# Antibody substitutions at an arginine-bearing face of a DUF3892 protein

An arginine projects from a strand of the target, a DUF3892 domain-containing protein from Chloroflexota, toward both chains of an antibody Fv. Around it lie a second arginine, a glutamate and several hydrophobic side chains. All structures and changes in binding described here come from computation, not measurement.

Target sequence: MGTKKLDGLVEAVRYGPDGDIVAVRMYERRGPTYSDSKIISREELVKRLKKGQTIVAGERKMYLASTFQVRFPIRLAGEKGREKLVTTQETPPPHDQLDGVPVF

Starting Fv: VH: EVQLQQSGPELEKPGASVKISCKASGYTFTDYAMNWVKQSNGKSLEWIGNILPLFDLTSYNQKFKGRATLTVDKSSSTAYMQLKSLTSEDSAVYYCARKAFGYSALDYWGQGTTLTVSS VL: DIQMTQSPASLSASVGETVTITCRASKNILNVLAWYQQKQGKSPQLLVYNANNLEEGVPSRFSGSGSGTQFSLKINSLQPEDFGSYYCQHIFKNRTTFGGGTKLEIK

In silico complex, binder last:
Amino acid sequence: MGTKKLDGLVEAVRYGPDGDIVAVRMYERRGPTYSDSKIISREELVKRLKKGQTIVAGERKMYLASTFQVRFPIRLAGEKGREKLVTTQETPPPHDQLDGVPVF
Amino acid sequence: EVQLQQSGPELEKPGASVKISCKASGYTFTDYAMNWVKQSNGKSLEWIGNILPLFDLTSYNQKFKGRATLTVDKSSSTAYMQLKSLTSEDSAVYYCARKAFGYSALDYWGQGTTLTVSS
Amino acid sequence: DIQMTQSPASLSASVGETVTITCRASKNILNVLAWYQQKQGKSPQLLVYNANNLEEGVPSRFSGSGSGTQFSLKINSLQPEDFGSYYCQHIFKNRTTFGGGTKLEIK
């Protein structure tokens, strides 16, 4: 919904031993098309979000041409310099927590 | 096509260590976390931990932390679980199981390795 | 931590009957729940992922349902090969938690 194009779609996430995200696997917009999924570090994901990119969690539909199912936005929450990556949470968790996103 | 082939049965004494292998084939080994699961004589399944070969990242069940060590050999697509300081309570069947990509489930399982620890 | 409470612990049923096994999560886990079947002497096999999606090759007489904290596995028209143990499972971040299991016995 809405008129903005998605800049990226995250299909899976990997957490590190401290409970924060190490990396995500996501599709990236390249002009009118999207890349194959690739691994993006936490640092890079945060940079893109701070630049105002629209990045969501979702999945690519198999056997349906060029279809993504968008489930949740990916957001930064919490105090500046201590932001956490979240999906639906209103209150920032103590560590990154992308509820509803499968791990890889 | 995807197969996880585990090493054979082990018989050990208390206090010893054991290392069980799980050779993977039919997929890109480094892209999928490998999980290890214990099953004691028809009891519930207990998760031991997992390793993501791409980053050599491990996560452990606190119950097994310090006794279990998960490693991989990327060149042979083989995962290993070492368990130290064995007791009779470690007698069980141990499974390796692959975490599905894009789904929160373990989609392929090894055949299991029986460990018997007896004094 | 999230606990998975599975019921019943055991169940006796006849071929041709319909049975339902339930799994309750201690916290809202959305649809992040899987079901496994383990036949005697075999490794577990994935039946259902994301609460209601059948794994490829699983007969359509199996179905999963639920979200949040309450989940069910339904087996219609039981066949002889359906007897065994069933487990629910949840993954939170990198950690996996299994339910206690349900042993489904003939008769």
């Amino acid at each position: 919904m809405g008129t903005k194009k998605l800049d990226g779609l995250v299909e899976a996430v990997r957490y590190g031993p401290d409970g924060d995200i190490v990396a995500v696997r996501m599709y990236e917009r390249r002009g009118p098309t999207y890349s194959d999924s690739k691994i993006i570090s936490r640092e890079e994901l945060v940079k893109r979000l701070k630049k105002g990119q629209t990045i969501v969690a979702g999945e690519r539909k198999m056997y349906l041409a060029s279809t993504f199912q968008v489930r949740f936005p990916i957001r930064l929450a919490g105090e500046k310099g201590r932001e956490k990556l979240v999906t639906t949470q209103e209150t920032p968790p103590p560590h990154d927590q992308l509820d509803g996103v499968p791990v890889f | 096509e995807v197969q996880l082939q585990q090493s054979g049965p082990e018989l050990e004494k208390p206090g010893a260590s054991v290392k069980i292998s799980c050779k993977a084939s039919g997929y890109t080994f480094t892209d999928y976390a490998m999980n290890w699961v214990k099953q004691s004589n028809g009891k519930s399944l207990e998760w031991i931990g997992n390793i993501l070969p791409l980053f050599d990242l491990t996560s452990y069940n606190q119950k097994f932390k310090g006794r279990a060590t998960l490693t991989v050999d990327k060149s042979s697509s083989t995962a290993y679980m070492q368990l130290k300081s064995l007791t009779s309570e470690d007698s069980a069947v141990y499974y390796c199981a692959r975490k599905a990509f894009g789904y929160s489930a373990l989609d392929y399982w090894g055949q299991g390795t029986t460990l018997t620890v007896s004094s | 931590d999230i606990q998975m409470t599975q019921s019943p612990a055991s169940l006796s049923a006849s071929v041709g009957e319909t049975v339902t096994i339930t799994c309750r999560a201690s916290k809202n886990i959305l649809n992040v729940l899987a079901w496994y079947q383990q036949k005697q002497g075999k490794s577990p096999q994935l039946l259902v992922y994301n609460a209601n999606n059948l794994e490829e090759g699983v007969p359509s007489r199996f179905s999963g349902s639920g979200s949040g904290t309450q989940f069910s596995l339904k087996i219609n028209s039981l066949q002889p090969e359906d007897f065994g143990s069933y487990y629910c499972q949840h993954i939170f971040k990198n950690r996996t938690t299994f339910g206690g299991g349900t042993k489904l016995e003939i008769k």

Numbering is sequential along each chain. Initially, the target's Arg14 meets heavy-chain Asn50, Leu52 and Leu57 and light-chain Asn94. Heavy-chain CDR-H3 reaches the target's Glu11, Arg25 and Val103, while light-chain CDR-L3 lies along its loops. Each step modifies the working design, the best obtained up to that point.

## 1. Heavy-chain L54F/S104L and light-chain L30N

Heavy-chain Leu54 in CDR-H2 rests on the target's Ile39, and Ser104 in CDR-H3 grazes its Pro102. Light-chain Leu30 in CDR-L1 lies against target Asp99. According to the prediction, the variant binds worse than the starting design, which is retained. No reliable pose emerges, so crowding by the larger heavy-chain residues is only a conjecture.

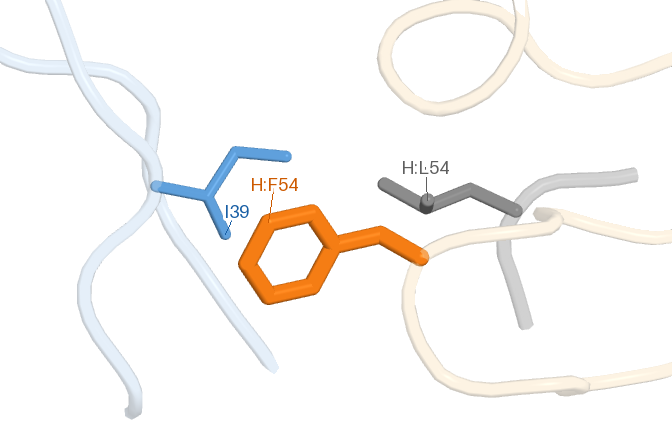
Heavy-chain L54F beside target Ile39, with the old side chain gray, the new one orange and target residues blue. Only one of the repeated predictions is pictured each time, with dashes for its possible hydrogen bonds; a bond that most other predictions lack is treated as absent in the text.

## 2. Heavy-chain A33Y/K99L/Y103W

Ala33 in CDR-H1 sits at the margin of the target's Arg14 and Phe104. In CDR-H3, Lys99 packs against target Val103 and hydrogen-bonds to its backbone, while Tyr103 brushes target Pro102. I read the prediction as a loss for binding, and the set is dropped. The variant cannot be placed with confidence; a tyrosine may be too large for the space around Ala33.

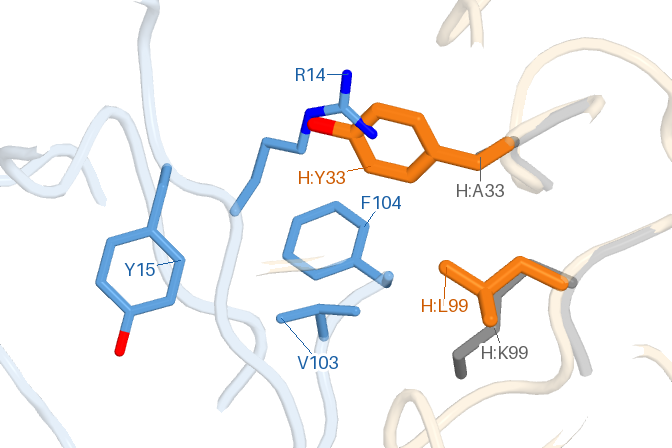
Heavy-chain A33Y/K99L laid onto the earlier pose, with target Arg14, Tyr15, Val103 and Phe104.

## 3. Heavy-chain L57D/F101Y

Leu57 in CDR-H2 contacts the target's Arg14 and Val22, with a backbone hydrogen bond to the arginine. Phe101 in CDR-H3 lies against target Glu11 and Arg25. The pair is predicted to be favorable for binding and enters the working design.

Asp57 adds a salt bridge to Arg14, and Tyr101 keeps the ring's packing while hydrogen-bonding to target Glu11 and Ser37. Both plausibly help by giving polar groups a partner, although their shares cannot be separated. Elsewhere, heavy-chain Asp31 trades its salt bridge with Arg25 for a backbone hydrogen bond.

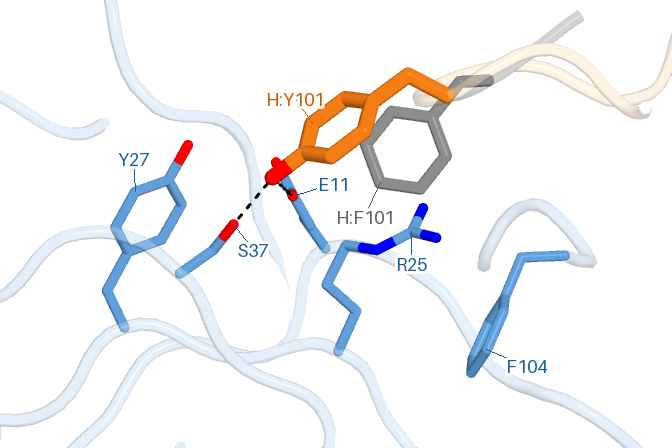
Heavy-chain F101Y among target Glu11, Arg25, Tyr27, Ser37 and Phe104.

## 4. Heavy-chain D57L/Y101F and light-chain E55L

Heavy-chain Asp57 and Tyr101 supply the polar contacts just described, whereas light-chain Glu55 in CDR-L2 has no stable target contact. With these substitutions applied, binding is expected to be reduced, and they are discarded. The pose becomes uncertain. Removing the carboxylate and hydroxyl is a likely cause, though E55L may contribute.

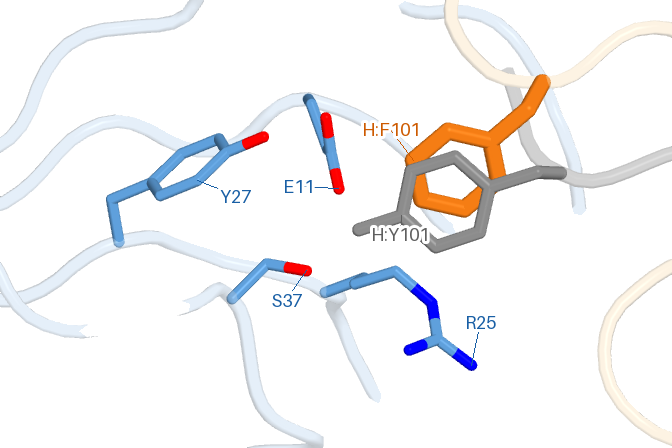
Heavy-chain Y101F with target Glu11, Arg25, Tyr27 and Ser37.

## 5. Heavy-chain L54P/T58F/S59R

Within CDR-H2, Leu54 covers target Ile39, Thr58 skims target Arg14 and Pro17, and Ser59 skims Arg14 and target Tyr15. Introduced into the working design, the set produces a predicted loss in binding and is rejected. No dependable complex results. Proline could distort the loop, and the new arginine would bring positive charge close to Arg14.

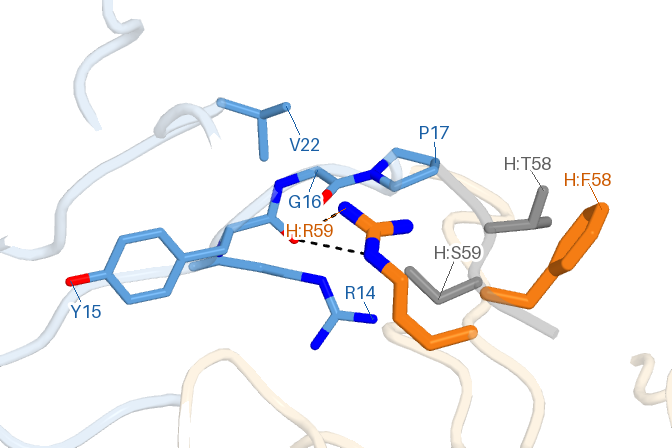
Heavy-chain T58F/S59R near target Arg14, Tyr15, Gly16, Pro17 and Val22.

## 6. Heavy-chain Y101S/S104Y

Tyr101 lies against the target's Glu11 and Arg25, and Ser104 now hydrogen-bonds to the backbone of target Val103. The modeling suggests that this exchange within CDR-H3 greatly loosens binding, so it is not kept. The binder's placement is unresolved. Serine probably cannot replace the ring's reach, and tyrosine may not fit so near the target backbone.

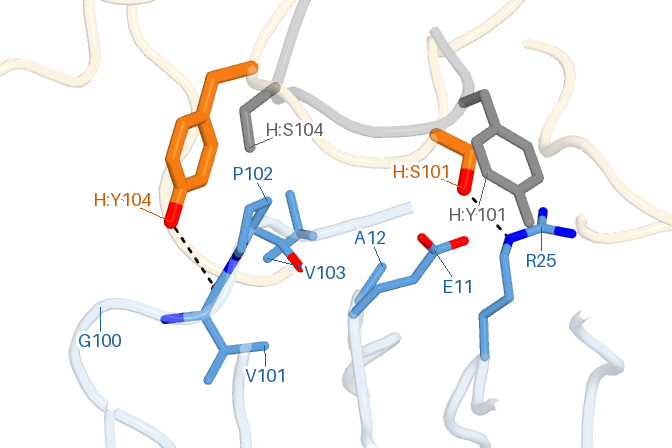
Heavy-chain Y101S/S104Y with target Glu11, Ala12, Arg25 and the Gly100 to Val103 segment.

## 7. Heavy-chain L52I/D57L and light-chain K93G

Heavy-chain Leu52 contacts the target's Arg14, Ile39 and Phe104, and Asp57 pairs with Arg14. Light-chain Lys93 in CDR-L3 lies along target Tyr15 and hydrogen-bonds to the backbones of target Gly19 and Asp96. According to the prediction, the variant binds far worse, and the working design stands. No credible pose is found, perhaps because both chains lose a charged anchor at once.

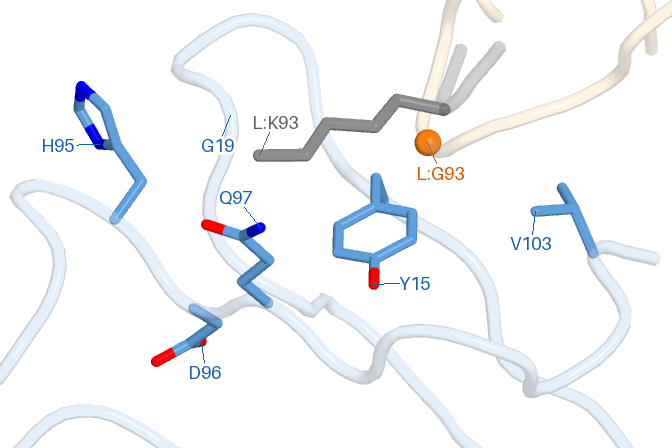
Light-chain K93G with target Tyr15, Gly19, His95, Asp96, Gln97 and Val103.

## 8. Heavy-chain D31Q/L52E/L54M

Asp31 in CDR-H1 makes a backbone hydrogen bond with target Arg25, while Leu52 and Leu54 both touch target Ile39. As I see it, the computed result is a large loss for binding, and the set is abandoned. Without a trustworthy pose the cause stays open, though an acid is removed near Arg25 and another is placed beside hydrophobic residues.

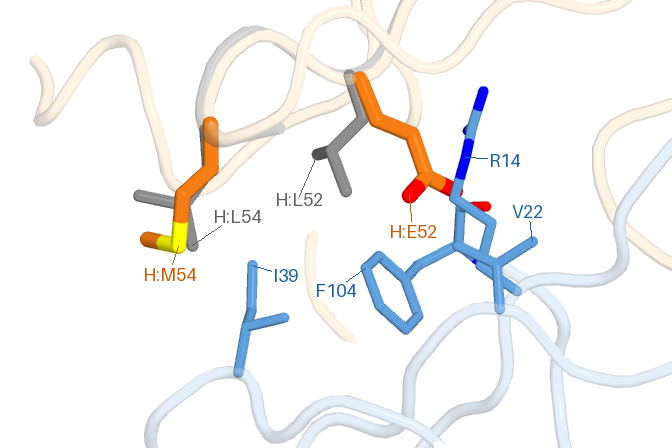
Heavy-chain L52E/L54M laid onto the earlier pose, with target Arg14, Val22, Ile39 and Phe104.

## 9. Heavy-chain L52D/L54I/G102Y

Leu52 and Leu54 again start from their contacts around target Ile39, and Gly102 in CDR-H3 only approaches target Pro102. The combination is predicted to be roughly neutral for binding, leaving the working design unchanged.

The pose shifts: Asp52 forms a salt bridge with target Arg14, Tyr102 meets target Glu11, and Ile54 retains little contact with Ile39. Heavy-chain Tyr101 loses its hydrogen bond to Glu11, and Asp57 its backbone bond to Arg14. Gains and losses seem to cancel, and an acid at position 52 appears tolerable in this setting.

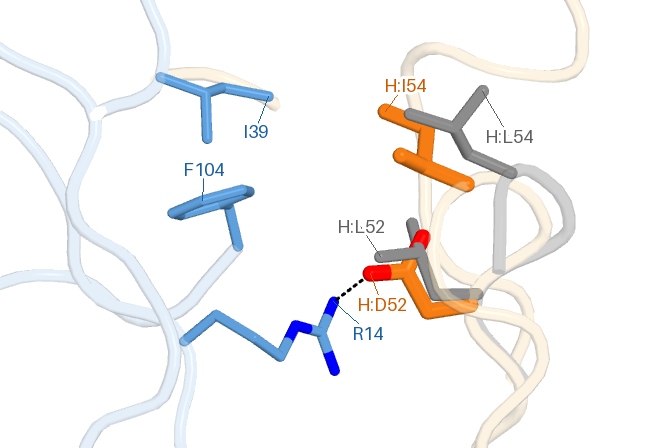
Heavy-chain L52D/L54I with target Arg14, Ile39 and Phe104, the old binder laid onto the new pose.

## 10. Heavy-chain L52I and light-chain N94D

Heavy-chain Leu52 sits among the target's Arg14, Ile39 and Phe104, and light-chain Asn94 in CDR-L3 rests on target Gly16. With both substitutions applied, predicted binding is sharply reduced, and neither is kept. The complex is poorly defined. Isoleucine branches nearer the backbone than leucine and may fit badly, but the added charge cannot be excluded as a cause.

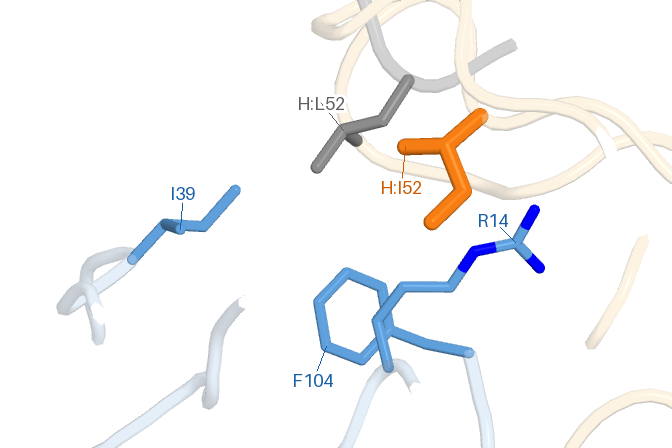
Heavy-chain L52I with target Arg14, Ile39 and Phe104.

## 11. Heavy-chain Y32W/D57S and light-chain K93P

Heavy-chain Tyr32 in CDR-H1 grazes target Arg25, Asp57 pairs with target Arg14, and light-chain Lys93 bonds to the target's loop backbones. Introduced into the working design, these substitutions produce a large computed loss in binding and are set aside. No pose can be trusted. As in step 7, Asp57 and Lys93 disappear together, so their individual importance remains unresolved.

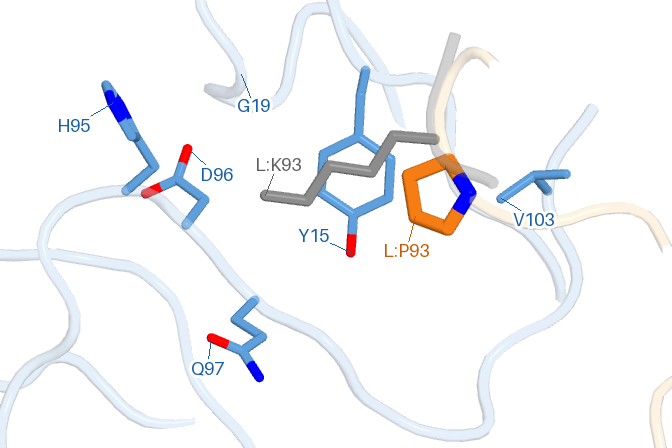
Light-chain K93P with target Tyr15, Gly19, His95, Asp96, Gln97 and Val103.

## 12. Heavy-chain Y32W/N50L and light-chain N94D

Heavy-chain Asn50 in CDR-H2 hydrogen-bonds to target Arg14, Tyr32 borders target Arg25, and light-chain Asn94 touches target Gly16. The modeling suggests that the set loosens binding severely, and it is not adopted. The orientation is again uncertain. Leucine cannot accept a hydrogen bond from arginine, which offers one explanation, although both accompanying substitutions have also appeared in other large predicted losses.

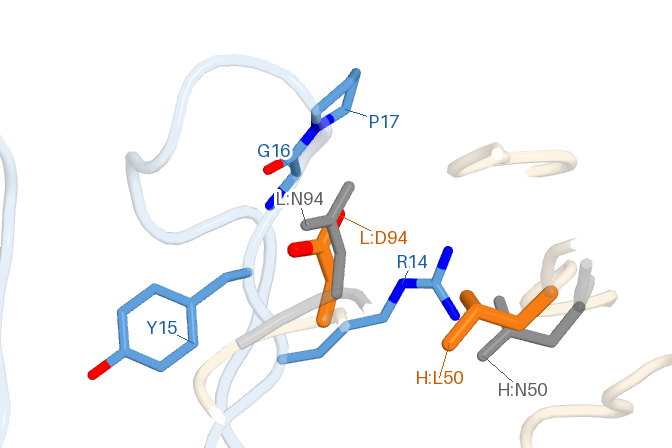
Heavy-chain N50L and light-chain N94D with target Arg14, Tyr15, Gly16 and Pro17.

## 13. Light-chain F92Y/N94D

In CDR-L3, Phe92 has no persistent target contact in the working design, and Asn94 lies against target Gly16. According to the prediction, the variant binds far better, and it becomes the working design.

Tyr92 just reaches target Gln97, Asp94 stays on Gly16, and the intervening Lys93 gains a hydrogen bond to Gln97. These small changes do not explain so large an effect, though the pair may position Lys93 better. Because N94D also occurs in steps 10 and 12, those losses probably reflect its heavy-chain companions, unless Asp94 needs Tyr92.

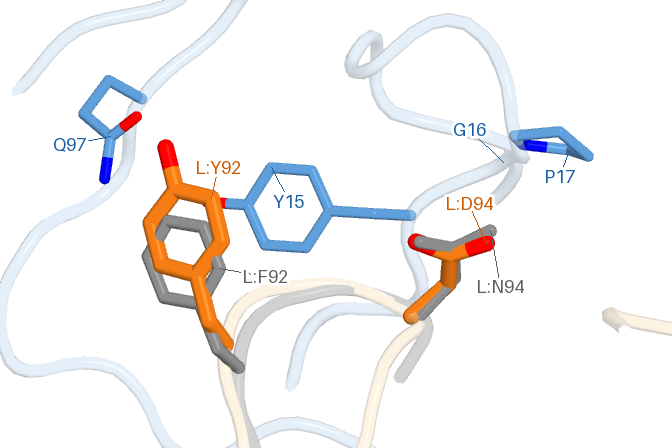
Light-chain F92Y/N94D with target Tyr15, Gly16, Pro17 and Gln97.

## 14. Heavy-chain F55M and light-chain Y92N/K93V

Heavy-chain Phe55 in CDR-H2 now rests on target Ile39. Light-chain Tyr92 borders target Gln97, while Lys93 hydrogen-bonds to Gln97, Gly19 and Asp96 of the target. To my reading, the prediction shows a major loss for binding, so the working design stays. No convincing pose remains. Valine lacks lysine's length and amino group, a likely handicap, although two aromatic rings are also removed.

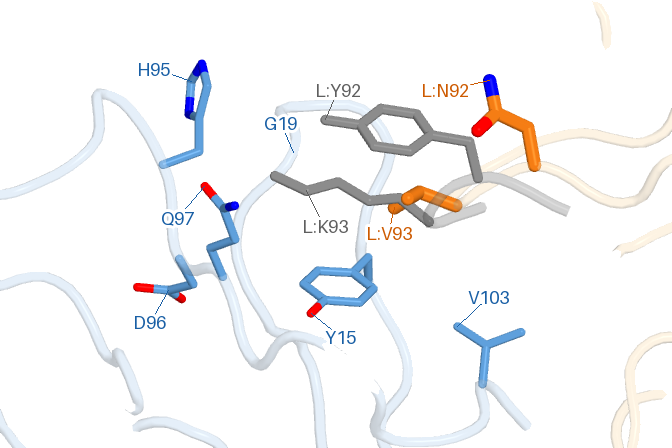
Light-chain Y92N/K93V with target Tyr15, Gly19, His95, Asp96, Gln97 and Val103.

## 15. Heavy-chain Y101K and light-chain Y92F/D94N

Heavy-chain Tyr101 packs against target Glu11 and Arg25 and hydrogen-bonds to Glu11. Light-chain Tyr92 and Asp94 adjoin target Gln97 and Gly16, respectively. The set is predicted to be unfavorable for binding and is rejected.

Lys101 touches Arg25 and bonds to target Ser37 but does not engage Glu11. Phe92 loses steady contact, while Asn94 remains on Gly16. Reversing step 13 could account for the loss by itself, so the lysine's effect is uncertain.

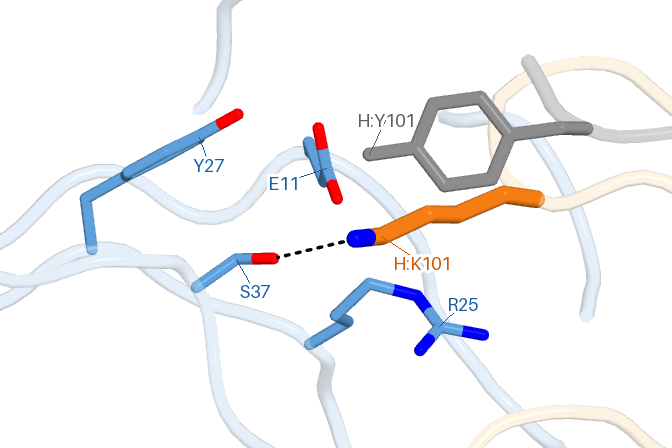
Heavy-chain Y101K with target Glu11, Arg25, Tyr27 and Ser37.

## 16. Heavy-chain K99L/G102E and light-chain L30K

Heavy-chain Lys99 contacts target Val103 and bonds to its backbone. Heavy-chain Gly102 and light-chain Leu30 lie at the fringes of target Pro102 and Gly100, respectively. With these substitutions applied, binding is expected to be enhanced, and all are carried forward.

Leu99 packs against target Phe104, Glu102 finds no stable partner, and Lys30 brushes target Asp99. Heavy-chain Asp31 regains its salt bridge with target Arg25. Leucine may suit this hydrophobic patch better than a charged residue, in which case the loss in step 2 would stem from its companions or the earlier background.

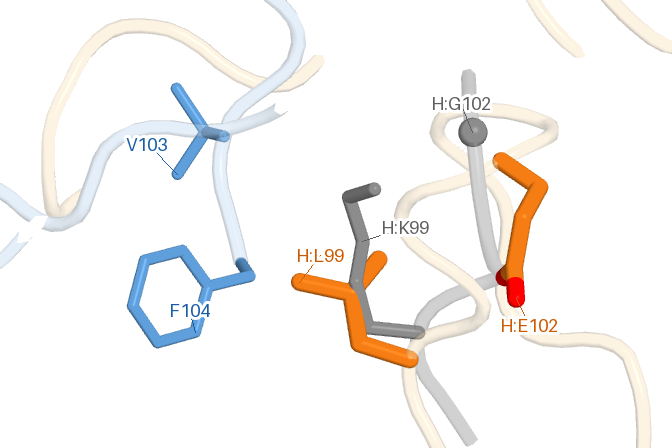
Heavy-chain K99L/G102E with target Val103 and Phe104.

## 17. Heavy-chain D31E/A100L

Asp31 engages target Arg25 through packing, a salt bridge and a backbone hydrogen bond; Ala100 in CDR-H3 has no lasting target contact. Introduced into the working design, the pair produces essentially no net change in predicted binding and is not retained. Glu31 keeps only the salt bridge, and Leu100 remains unengaged, suggesting that either acid can serve Arg25.

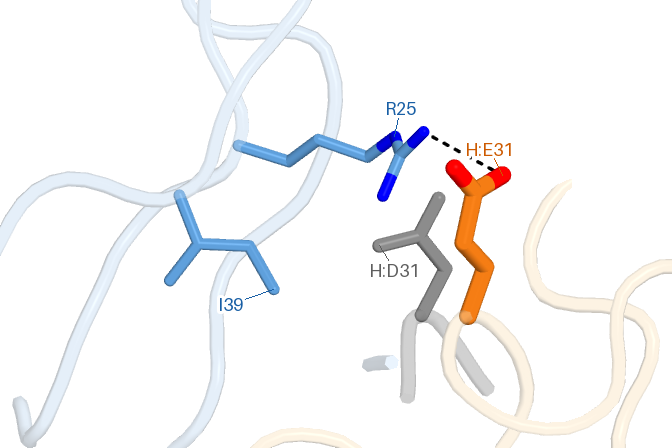
Heavy-chain D31E with target Arg25 and Ile39.

## 18. Heavy-chain D31E/A33S/D56G

Asp31 pairs with target Arg25, Ala33 lightly touches target Arg14 and Phe104, and Asp56 in CDR-H2 has no regular target contact. The modeled complex suggests that the set tightens binding, and it becomes the working design.

Glu31 keeps the salt bridge and reaches target Ile39, while Ser33 stays marginal and Gly56 makes no steady contact. Heavy-chain Asp57 gains packing against Arg14, and Leu99 against target Val103. Since D31E brought no gain alongside A100L, the improvement may depend on Ser33 or on glycine letting CDR-H2 settle differently.

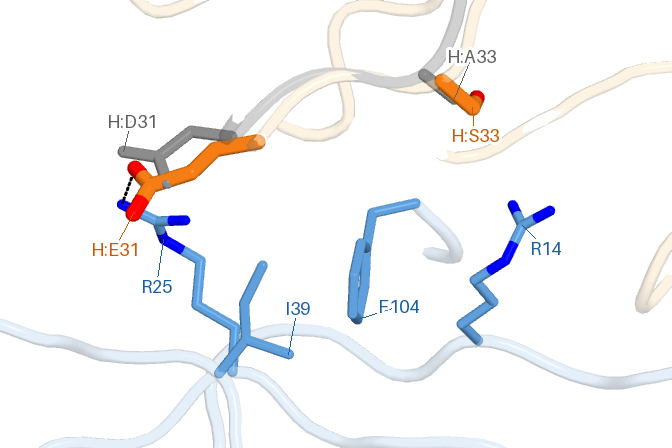
Heavy-chain D31E/A33S with target Arg14, Arg25, Ile39 and Phe104.

## The resulting design and what the target favors

The best design overall is that of step 18, predicted to bind far better than the start through a confidently modeled interface. It carries heavy-chain D31E/A33S/D56G/L57D/K99L/F101Y/G102E and light-chain L30K/F92Y/N94D.

Final Fv: VH: EVQLQQSGPELEKPGASVKISCKASGYTFTEYSMNWVKQSNGKSLEWIGNILPLFGDTSYNQKFKGRATLTVDKSSSTAYMQLKSLTSEDSAVYYCARLAYEYSALDYWGQGTTLTVSS VL: DIQMTQSPASLSASVGETVTITCRASKNIKNVLAWYQQKQGKSPQLLVYNANNLEEGVPSRFSGSGSGTQFSLKINSLQPEDFGSYYCQHIYKDRTTFGGGTKLEIK

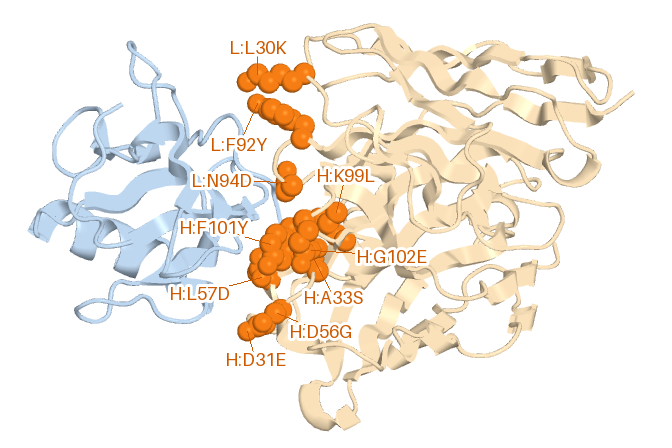
The final complex, with the target pale blue, the binder pale orange and side chains that differ from the start as orange spheres.

The predictions favor acidic and polar partners for the target's arginines: heavy-chain Asp57 and Asn50 for Arg14, and an acid at heavy-chain position 31 for Arg25. Heavy-chain Tyr101 suits the surface between Glu11 and Arg25, offering both a ring and a hydroxyl. The target's hydrophobic residues are matched by heavy-chain Leu54 and Phe55 at Ile39, Leu52 at Phe104, and Leu99 at Val103 and Phe104. In the light chain, the models favor Lys93, whose long side chain lies on target Tyr15 and can donate hydrogen bonds to the neighboring loops, flanked by Tyr92 and Asp94.

Because substitutions always come in groups, the cautions concern associations. The predictions argue against replacing light-chain Lys93, removing the polar group of heavy-chain Asn50 or Asp57, or trading the ring at heavy-chain position 101 for serine. They likewise disfavor isoleucine at heavy-chain position 52 and bulky residues at heavy-chain positions 33, 58, 59 and 104, where small side chains already reach the target.